User: What is the target, and where does the binder sit on it?

Reply: It is a TIR domain-containing protein from Bacteroidaceae, possibly just one domain of it. The site spans several helices, the amino terminus and neighboring loops and strands.

User: Here is the target: MNIFVSYTTKDSEVTLHRLNEISIKLRQIGYVYIDIIHNNSQDKQKRVFEELDNSDVIILIISNNVYNSKWVIKEIERAYKQFTPIVPFTINEIINSKTETLYIKIHSLSEKYKQINHVLSIE

And the starting nanobody: QVQLQESGGGLVQAGGSLRLSCAASGTDFTIGSAGWYRQAPGKEREFVAAITSVDSLIYADSVKGRFTISRDNAKNTVYLQMNSLKPEDTAVYYCAVPVRLAGGTKLQSYWGQGTQVTVSS

Structure prediction before any mutation:
């Protein structure tokens, strides 16, 4: 499972340290991409979209300004066009939850998202 | 098309053991994560165990130390070894296998038909 993490650094709680903690936690579930940690490419925007397009799920880090980020909005819009599930979490929900709880939520919401879009596509 | 065949369920006395198998078959595909769920009569389906795409093992608290999940990718098969079985383990057990089909870019989840496990006191 390829996990893309969408976030904004406009919120002071969304730090590199907290994103590293999130990465450690989510790596028990799948392969994790977090741009500030993993993107060392010459064309950073191209790398982000390649990783987004290869993702099975988008983990959206909910913070006060997340929807005020143009970058996050571009990622959401691209994921929506590709029917990639978007699963929202706060930082504390990821860090403080058992791995079992995270696994169940990610797979349950991803499953519902695919079922809804399949029905709409047939109709 | 992927098909899942579950086997290994049955009737066992408390303290006994069973080994469940979930074999995936079909055209070219890649197994992602795989998991076991169970549903007792009148209850919601609950998580039992999973092996992730990064080979991490996840167990529900109620089965830790008694159940072991494993995967044989060469056979496209997932196993659940169930030891020290209790009457509260009685349920229909389902495997769920996210599969990436050849030429596909996204995982698709497939569910087995279920296998009954009954633990007598």
């Amino acid at each position: 499972m390829n996990i893309f993490v969408s976030y904004t650094t406009k919120d002071s709680e969304v730090t590199l340290h907290r994103l590293n903690e999130i990465s450690i936690k989510l790596r028990q579930i799948g392969y994790v991409y977090i741009d500030i940690i993993h993107n060392n490419s010459q064309d950073k925007q191209k790398r982000v979209f390649e990783e987004l397009d290869n993702s099975d799920v988008i983990i959206l880090i909910i913070s006060n300004n997340v929807y005020n980020s143009k970058w996050v909005i571009k990622e959401i819009e691209r994921a929506y066009k590709q029917f990639t599930p978007i699963v929202p979490f706060t930082i504390n929900e990821i860090i403080n939850s058992k791995t079992e709880t995270l696994y169940i939520k990610i797979h349950s919401l991803s499953e519902k998202y695919k079922q809804i879009n399949h029905v709409l596509s047939i109709e | 098309q992927v098909q899942l065949q579950e086997s290994g369920g049955g009737l066992v006395q408390a303290g006994g053991s069973l080994r469940l198998s979930c074999a995936a078959s079909g055209t070219d595909f890649t197994i992602g994560s795989a998991g076991w769920y169970r549903q007792a009569p009148g209850k919601e389906r609950e998580f039992v165990a999973a092996i992730t795409s990064v080979d991490s093992l996840i167990y529900a608290d109620s089965v830790k130390g008694r159940f072991t999940i494993s995967r044989d990718n060469a056979k496209n098969t997932v196993y659940l070894q169930m030891n020290s079985l209790k009457p509260e383990d009685t349920a229909v057990y389902y495997c769920a296998v996210p599969v990436r089909l050849a030429g596909g870019t996204k995982l698709q989840s497939y569910w087995g038909q279920g296998t009954q496990v009954t633990v007598s006191s």

How should I read the results?

Reply: Every structure, and every verdict on whether a swap helps, hurts or preserves binding, is computed rather than measured. Numbering is sequential along each chain, not an antibody scheme. Swaps are always in the binder, and each mutant is built on and compared with the current lead, initially the starting design.

User: What does S53T do?

Reply: It is predicted to bind worse. Ser53 in CDR2 hydrogen-bonds to the backbone of the target's Met1, while the mutant has no reliable pose. Threonine keeps the hydroxyl, so its extra methyl may crowd the spot or misalign that bond.

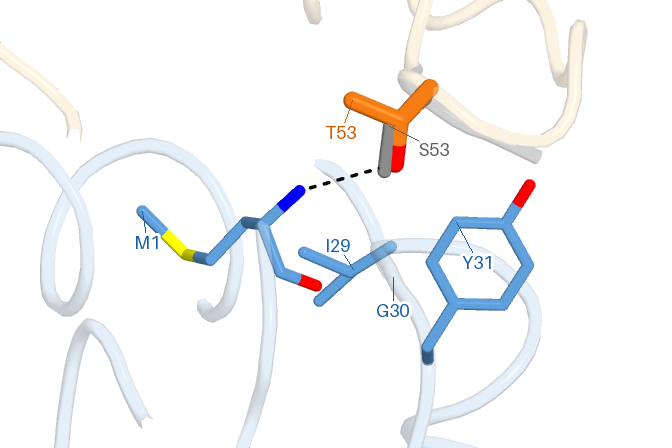
S53T near target Met1, Ile29, Gly30 and Tyr31, with the old side chain gray, the new one orange and target residues blue. Here and below, any dashes link polar atoms that lie close in one sampled model; the discussion ignores those that don't recur across predictions.

User: And V54L, next door?

Reply: Predicted affinity falls. Val54 rests against the target's Gln28, Ile29, Gly30 and Tyr31, and with leucine the nanobody cannot be placed confidently. Both are hydrophobic, which suggests that valine's compact shape matters.

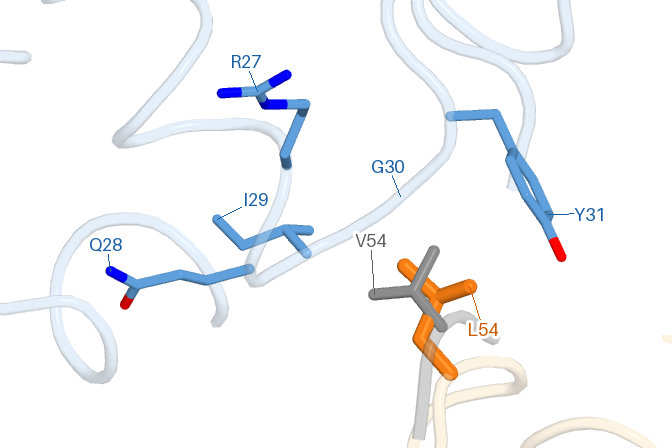
V54L beside target residues Arg27 to Tyr31.

User: What about V54G with S109R?

Reply: This mutant is predicted to bind far worse, and its pose is uncertain. Glycine removes the side chain covering the target's Gln28 to Tyr31, while a long arginine replaces CDR3's Ser109, which hydrogen-bonds to target Glu111. Either swap could be responsible.

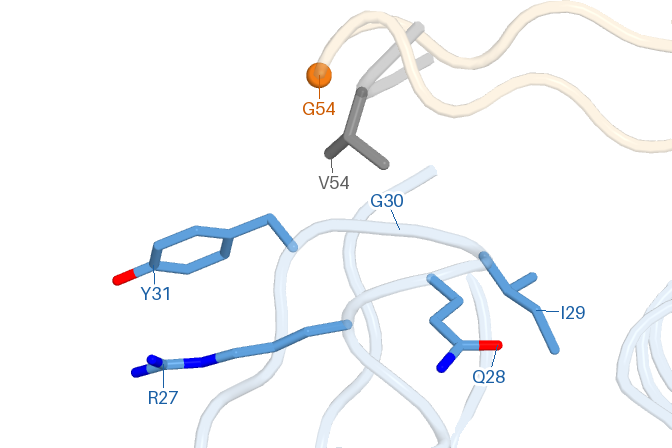
V54G beside target residues Arg27 to Tyr31.

User: How do A34P and V54N fare together?

Reply: They are predicted to diminish binding, and no dependable pose emerges. Ala34 in CDR1 only grazes the target's Tyr103, but proline could distort the binder's backbone. Asparagine puts a polar amide where valine offers hydrophobic packing. Their effects cannot be separated.

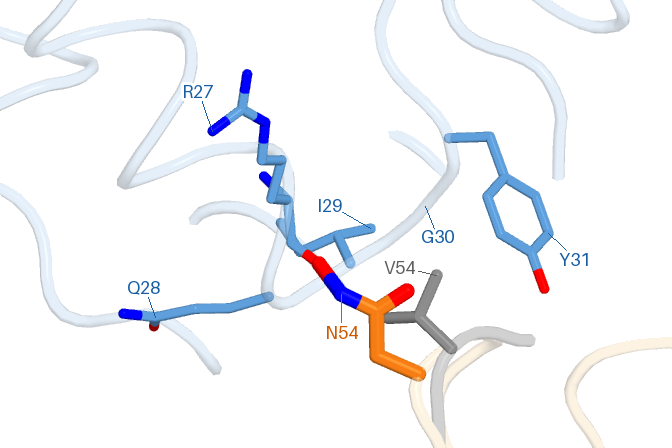
V54N beside target residues Arg27 to Tyr31.

User: Suppose we combine S33Q, A34F and S56M.

Reply: Predicted affinity drops, with no trustworthy placement. In CDR1, Ser33 and Ala34 brush the target's Tyr103, and Ser33 also skims His107. Ser56 in CDR2 lies against target Gln28 and hydrogen-bonds to its backbone. All three grow, so crowding somewhere is plausible.

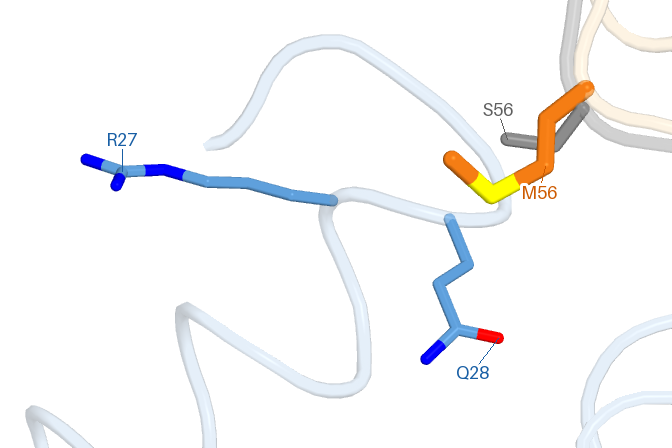
S56M laid onto the earlier design's pose, near target Arg27 and Gln28.

User: What happens with T52I and K106E?

Reply: The pair is predicted to diminish binding sharply, leaving the pose unresolved. Thr52 in CDR2 hydrogen-bonds to the target's Gln28 backbone and touches Ile29 and Tyr103. Lys106 in CDR3 hydrogen-bonds to target Thr84 and the backbones of Asp53 and Ser55. Neither new side chain can donate such bonds, and glutamate brings negative charge to an acidic patch.

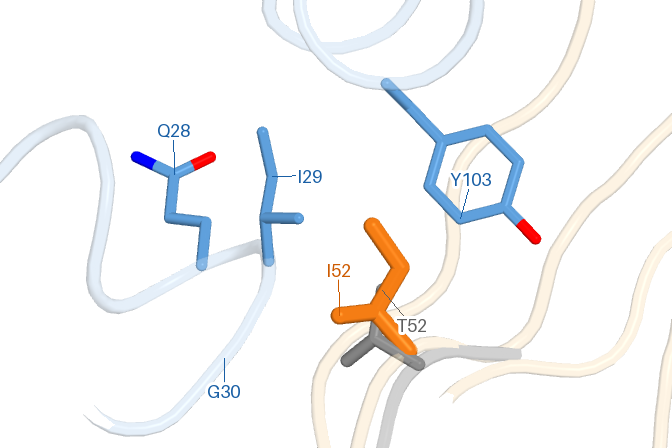
T52I laid onto the earlier design's pose, among target Gln28, Ile29, Gly30 and Tyr103.

User: What about D28S, T30I and G32K?

Reply: This mutant is predicted to bind better and becomes the current lead. None of these CDR1 positions touches the target steadily, before or after, though the binder's Arg100 gains a hydrogen bond to the target's Asn54 backbone. The effect may be indirect, through loop shape or added positive charge, and no single swap can be credited.

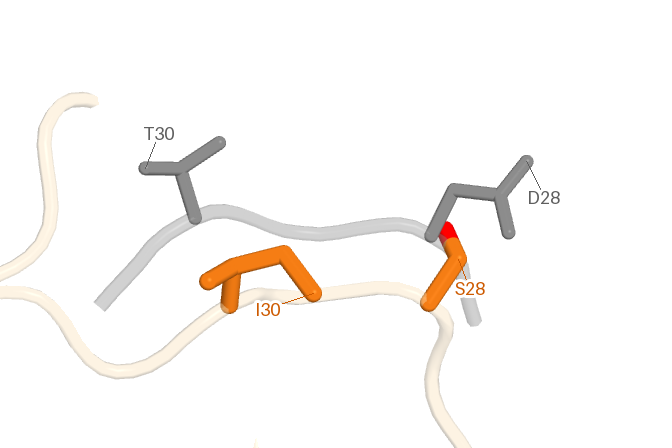
D28S and T30I, with no target residue close enough to be drawn.

User: What do I58M and L107R do?

Reply: Predicted affinity falls steeply, and the complex has no convincing pose. Ile58 in CDR2 packs against the target's Thr99, Glu100 and Tyr103, where flexible methionine may fit less snugly. Leu107 in CDR3 lightly touches target Met1, Asp56 and Pro85, and arginine adds length and charge there. Either could be the cause.

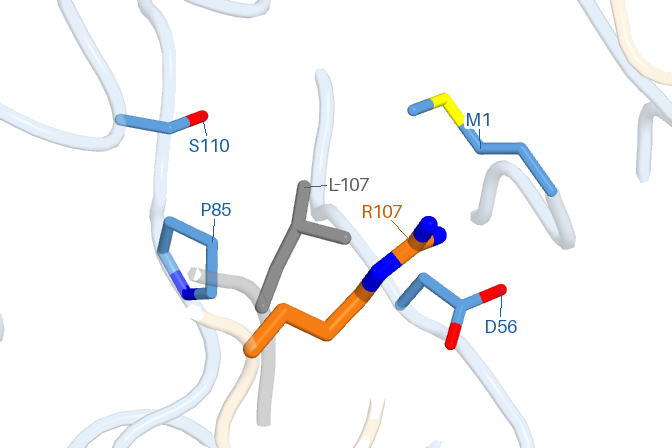
L107R laid onto the earlier design's pose, near target Met1, Asp56, Pro85 and Ser110.

User: And T52I by itself?

Reply: It is predicted to bind far worse, again without a reliable pose, so this swap is damaging even with Lys106 intact. Isoleucine is branched like threonine but bulkier, and has no hydroxyl for the target's Gln28 backbone. Hydrophobic contact with target Ile29 and Tyr103 apparently cannot compensate.

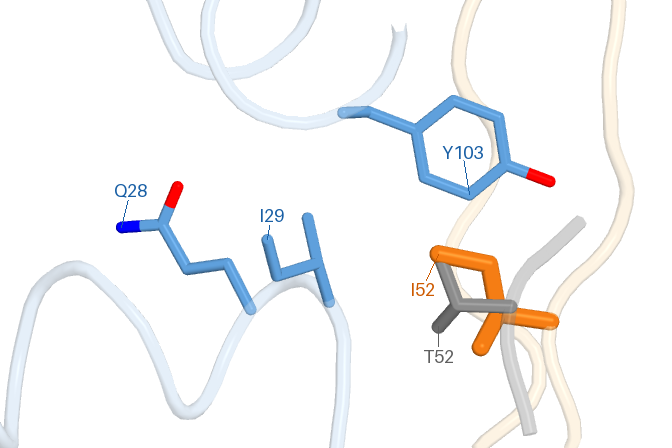
T52I among target Gln28, Ile29 and Tyr103.

User: How about V54Y with G103N?

Reply: Predicted binding is much worse, and the placement is doubtful. Tyrosine may be too large for valine's seat on the target's Gln28 to Tyr31, consistent with leucine's result. The binder's Gly103 has no steady target contact, but replacing it could reshape CDR3.

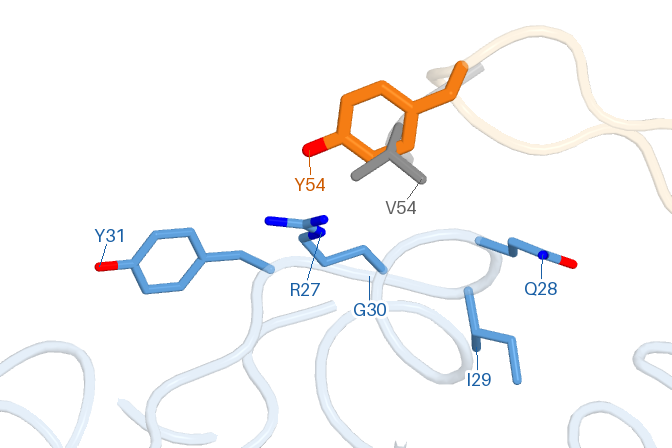
V54Y beside target residues Arg27 to Tyr31.

User: What if G103N comes with A50M and S109Y?

Reply: Predicted affinity falls a long way, with no settled pose. Ala50 in CDR2 sits against the target's Tyr103, and the binder's Ser109 here just brushes target His107 and Glu111. Larger side chains might push the surfaces apart, though G103N could also contribute.

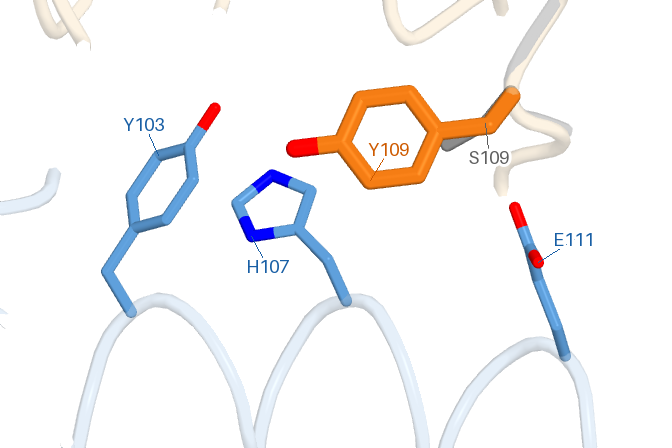
S109Y laid onto the earlier design's pose, near target Tyr103, His107 and Glu111.

User: What comes of P98S and L101R?

Reply: These CDR3 swaps are predicted to boost binding, and the mutant becomes the current lead. Pro98 packs against the target's His107, which serine only grazes, and position 101 has no steady contact either way. Elsewhere, the binder's Leu107 regains the starting design's backbone hydrogen bonds to target Asp56 and Lys114, and framework Trp111 gains one to target Glu111. The binder's Arg100 loses its bond to Asn54, and Lys106 its packing against Thr84. The loop may be settling differently, through either swap or both.

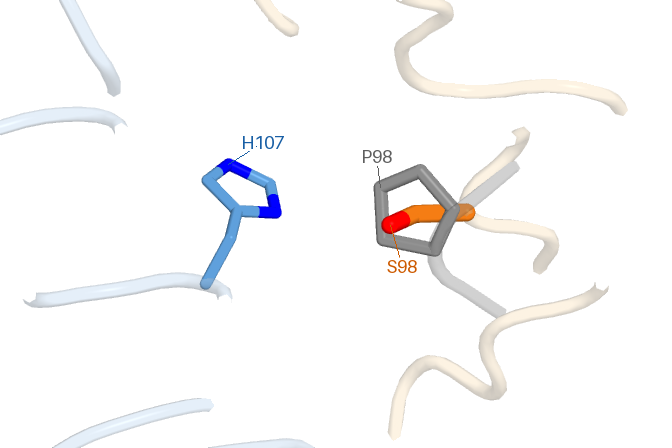
P98S next to target His107.

User: What about A50M, S56D and I58S together?

Reply: That mutant is predicted to bind far worse and has no credible pose. Methionine may crowd the target's Tyr103, aspartate puts a charge where Ser56 bonds to the target's Gln28 backbone, and serine gives up Ile58's packing on target Thr99, Glu100 and Tyr103. No swap is isolated.

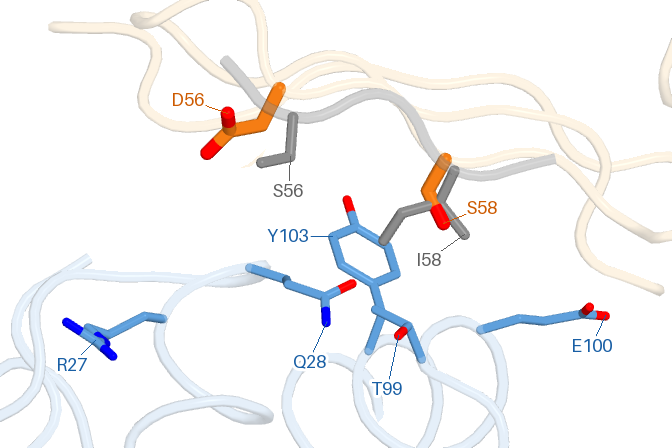
I58S and S56D laid onto the earlier design's pose, near target Arg27, Gln28, Thr99, Glu100 and Tyr103.

User: And S56H alone?

Reply: Predicted affinity rises, making this the current lead. Histidine loses serine's hydrogen bond to the target's Gln28 backbone but still packs against that residue. The bond is evidently dispensable, and the ring may offer a better packing surface, though the contacts do not establish why it helps.

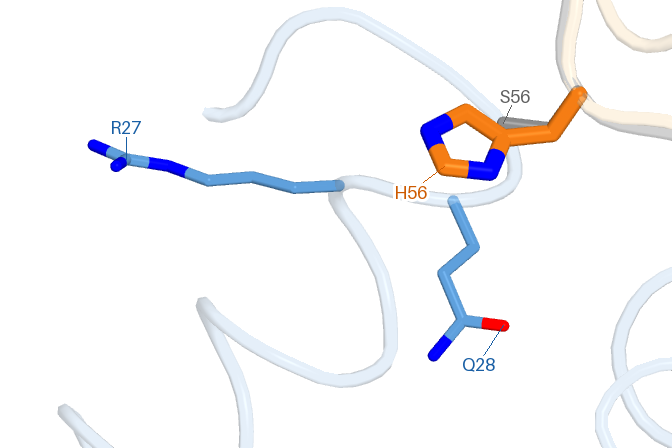
S56H beside target Arg27 and Gln28.

User: How do A34P, I58N and K106T fare?

Reply: They are predicted to diminish binding greatly, and the pose becomes uncertain. Proline replaces an alanine at the edge of the target's Tyr103, and polar asparagine replaces the isoleucine lying on Thr99, Glu100 and Tyr103. Threonine is probably too short to reach lysine's partners, target Asp53, Ser55 and Thr84. Any of these could contribute.

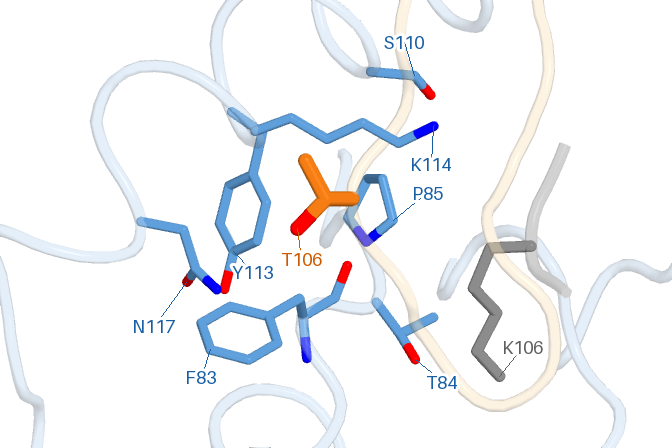
K106T laid onto the earlier design's pose, near target Thr84, Pro85, Ser110 and Lys114.

User: What does T105L do?

Reply: Predicted binding is essentially unchanged, so the current lead stays. Threonine and leucine at this CDR3 position both just skim the target's Asp56, which probably explains the tolerance.

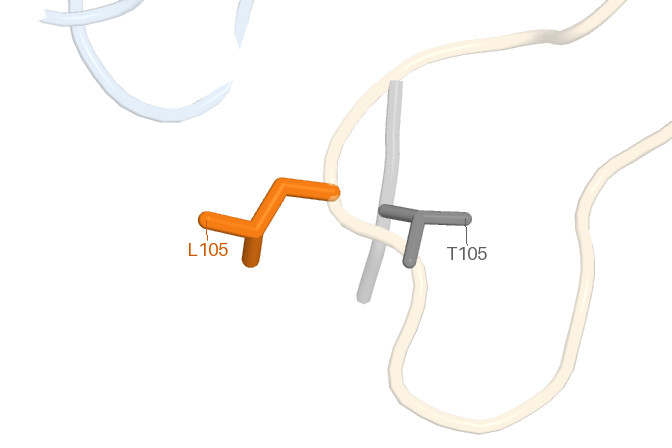
T105L, with no target residue close enough to be drawn.

User: Which design is best overall?

Reply: The one carrying D28S, T30I, G32K, S56H, P98S and L101R. It has a confidently modelled interface and is predicted to bind far better than the start.

Its sequence is: QVQLQESGGGLVQAGGSLRLSCAASGTSFIIKSAGWYRQAPGKEREFVAAITSVDHLIYADSVKGRFTISRDNAKNTVYLQMNSLKPEDTAVYYCAVSVRRAGGTKLQSYWGQGTQVTVSS

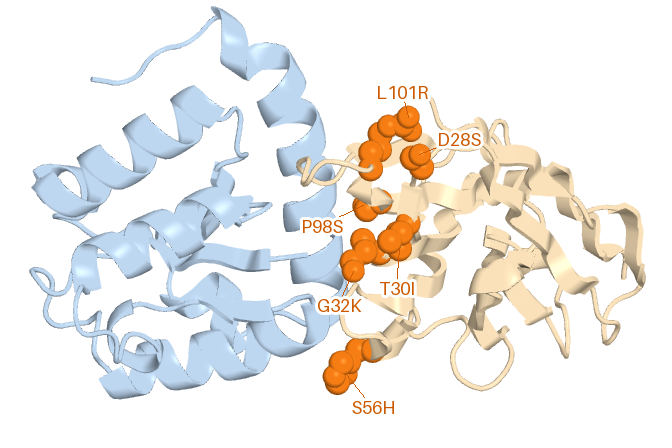
The whole final complex, with the target pale blue, the binder pale orange and side chains that differ from the start as orange spheres.

User: So what does this target want from a binder?

Reply: The predictions favor a closely fitted CDR2: a hydroxyl at Thr52 for the target's Gln28 backbone, a small Ser53 for the Met1 and Ile29 backbones, compact hydrophobic Val54 against Gln28 to Tyr31, and His56 against Gln28. Single swaps support these choices.

Other preferences rest on modelled contacts and combined swaps. The target's Tyr103 is covered by the binder's small Ala50 and hydrophobic Phe47 and Ile58. In CDR3, positively charged Arg100 forms a salt bridge with target Asp56, long Lys106 reaches Asp53, Ser55 and Thr84, and Leu107 bonds through its backbone to Asp56 and Lys114. In the framework, Asp61 pairs with target Lys98, and Trp111 bonds to target Glu111.

The predictions argue against isoleucine at binder position 52, threonine at 53 and leucine at 54. Less certainly, they disfavor other replacements at 54, bulk at 50 or 109, proline at 34, and losing Ile58 or Lys106. They favor keeping that core while varying position 56 and the loop positions that make little direct contact.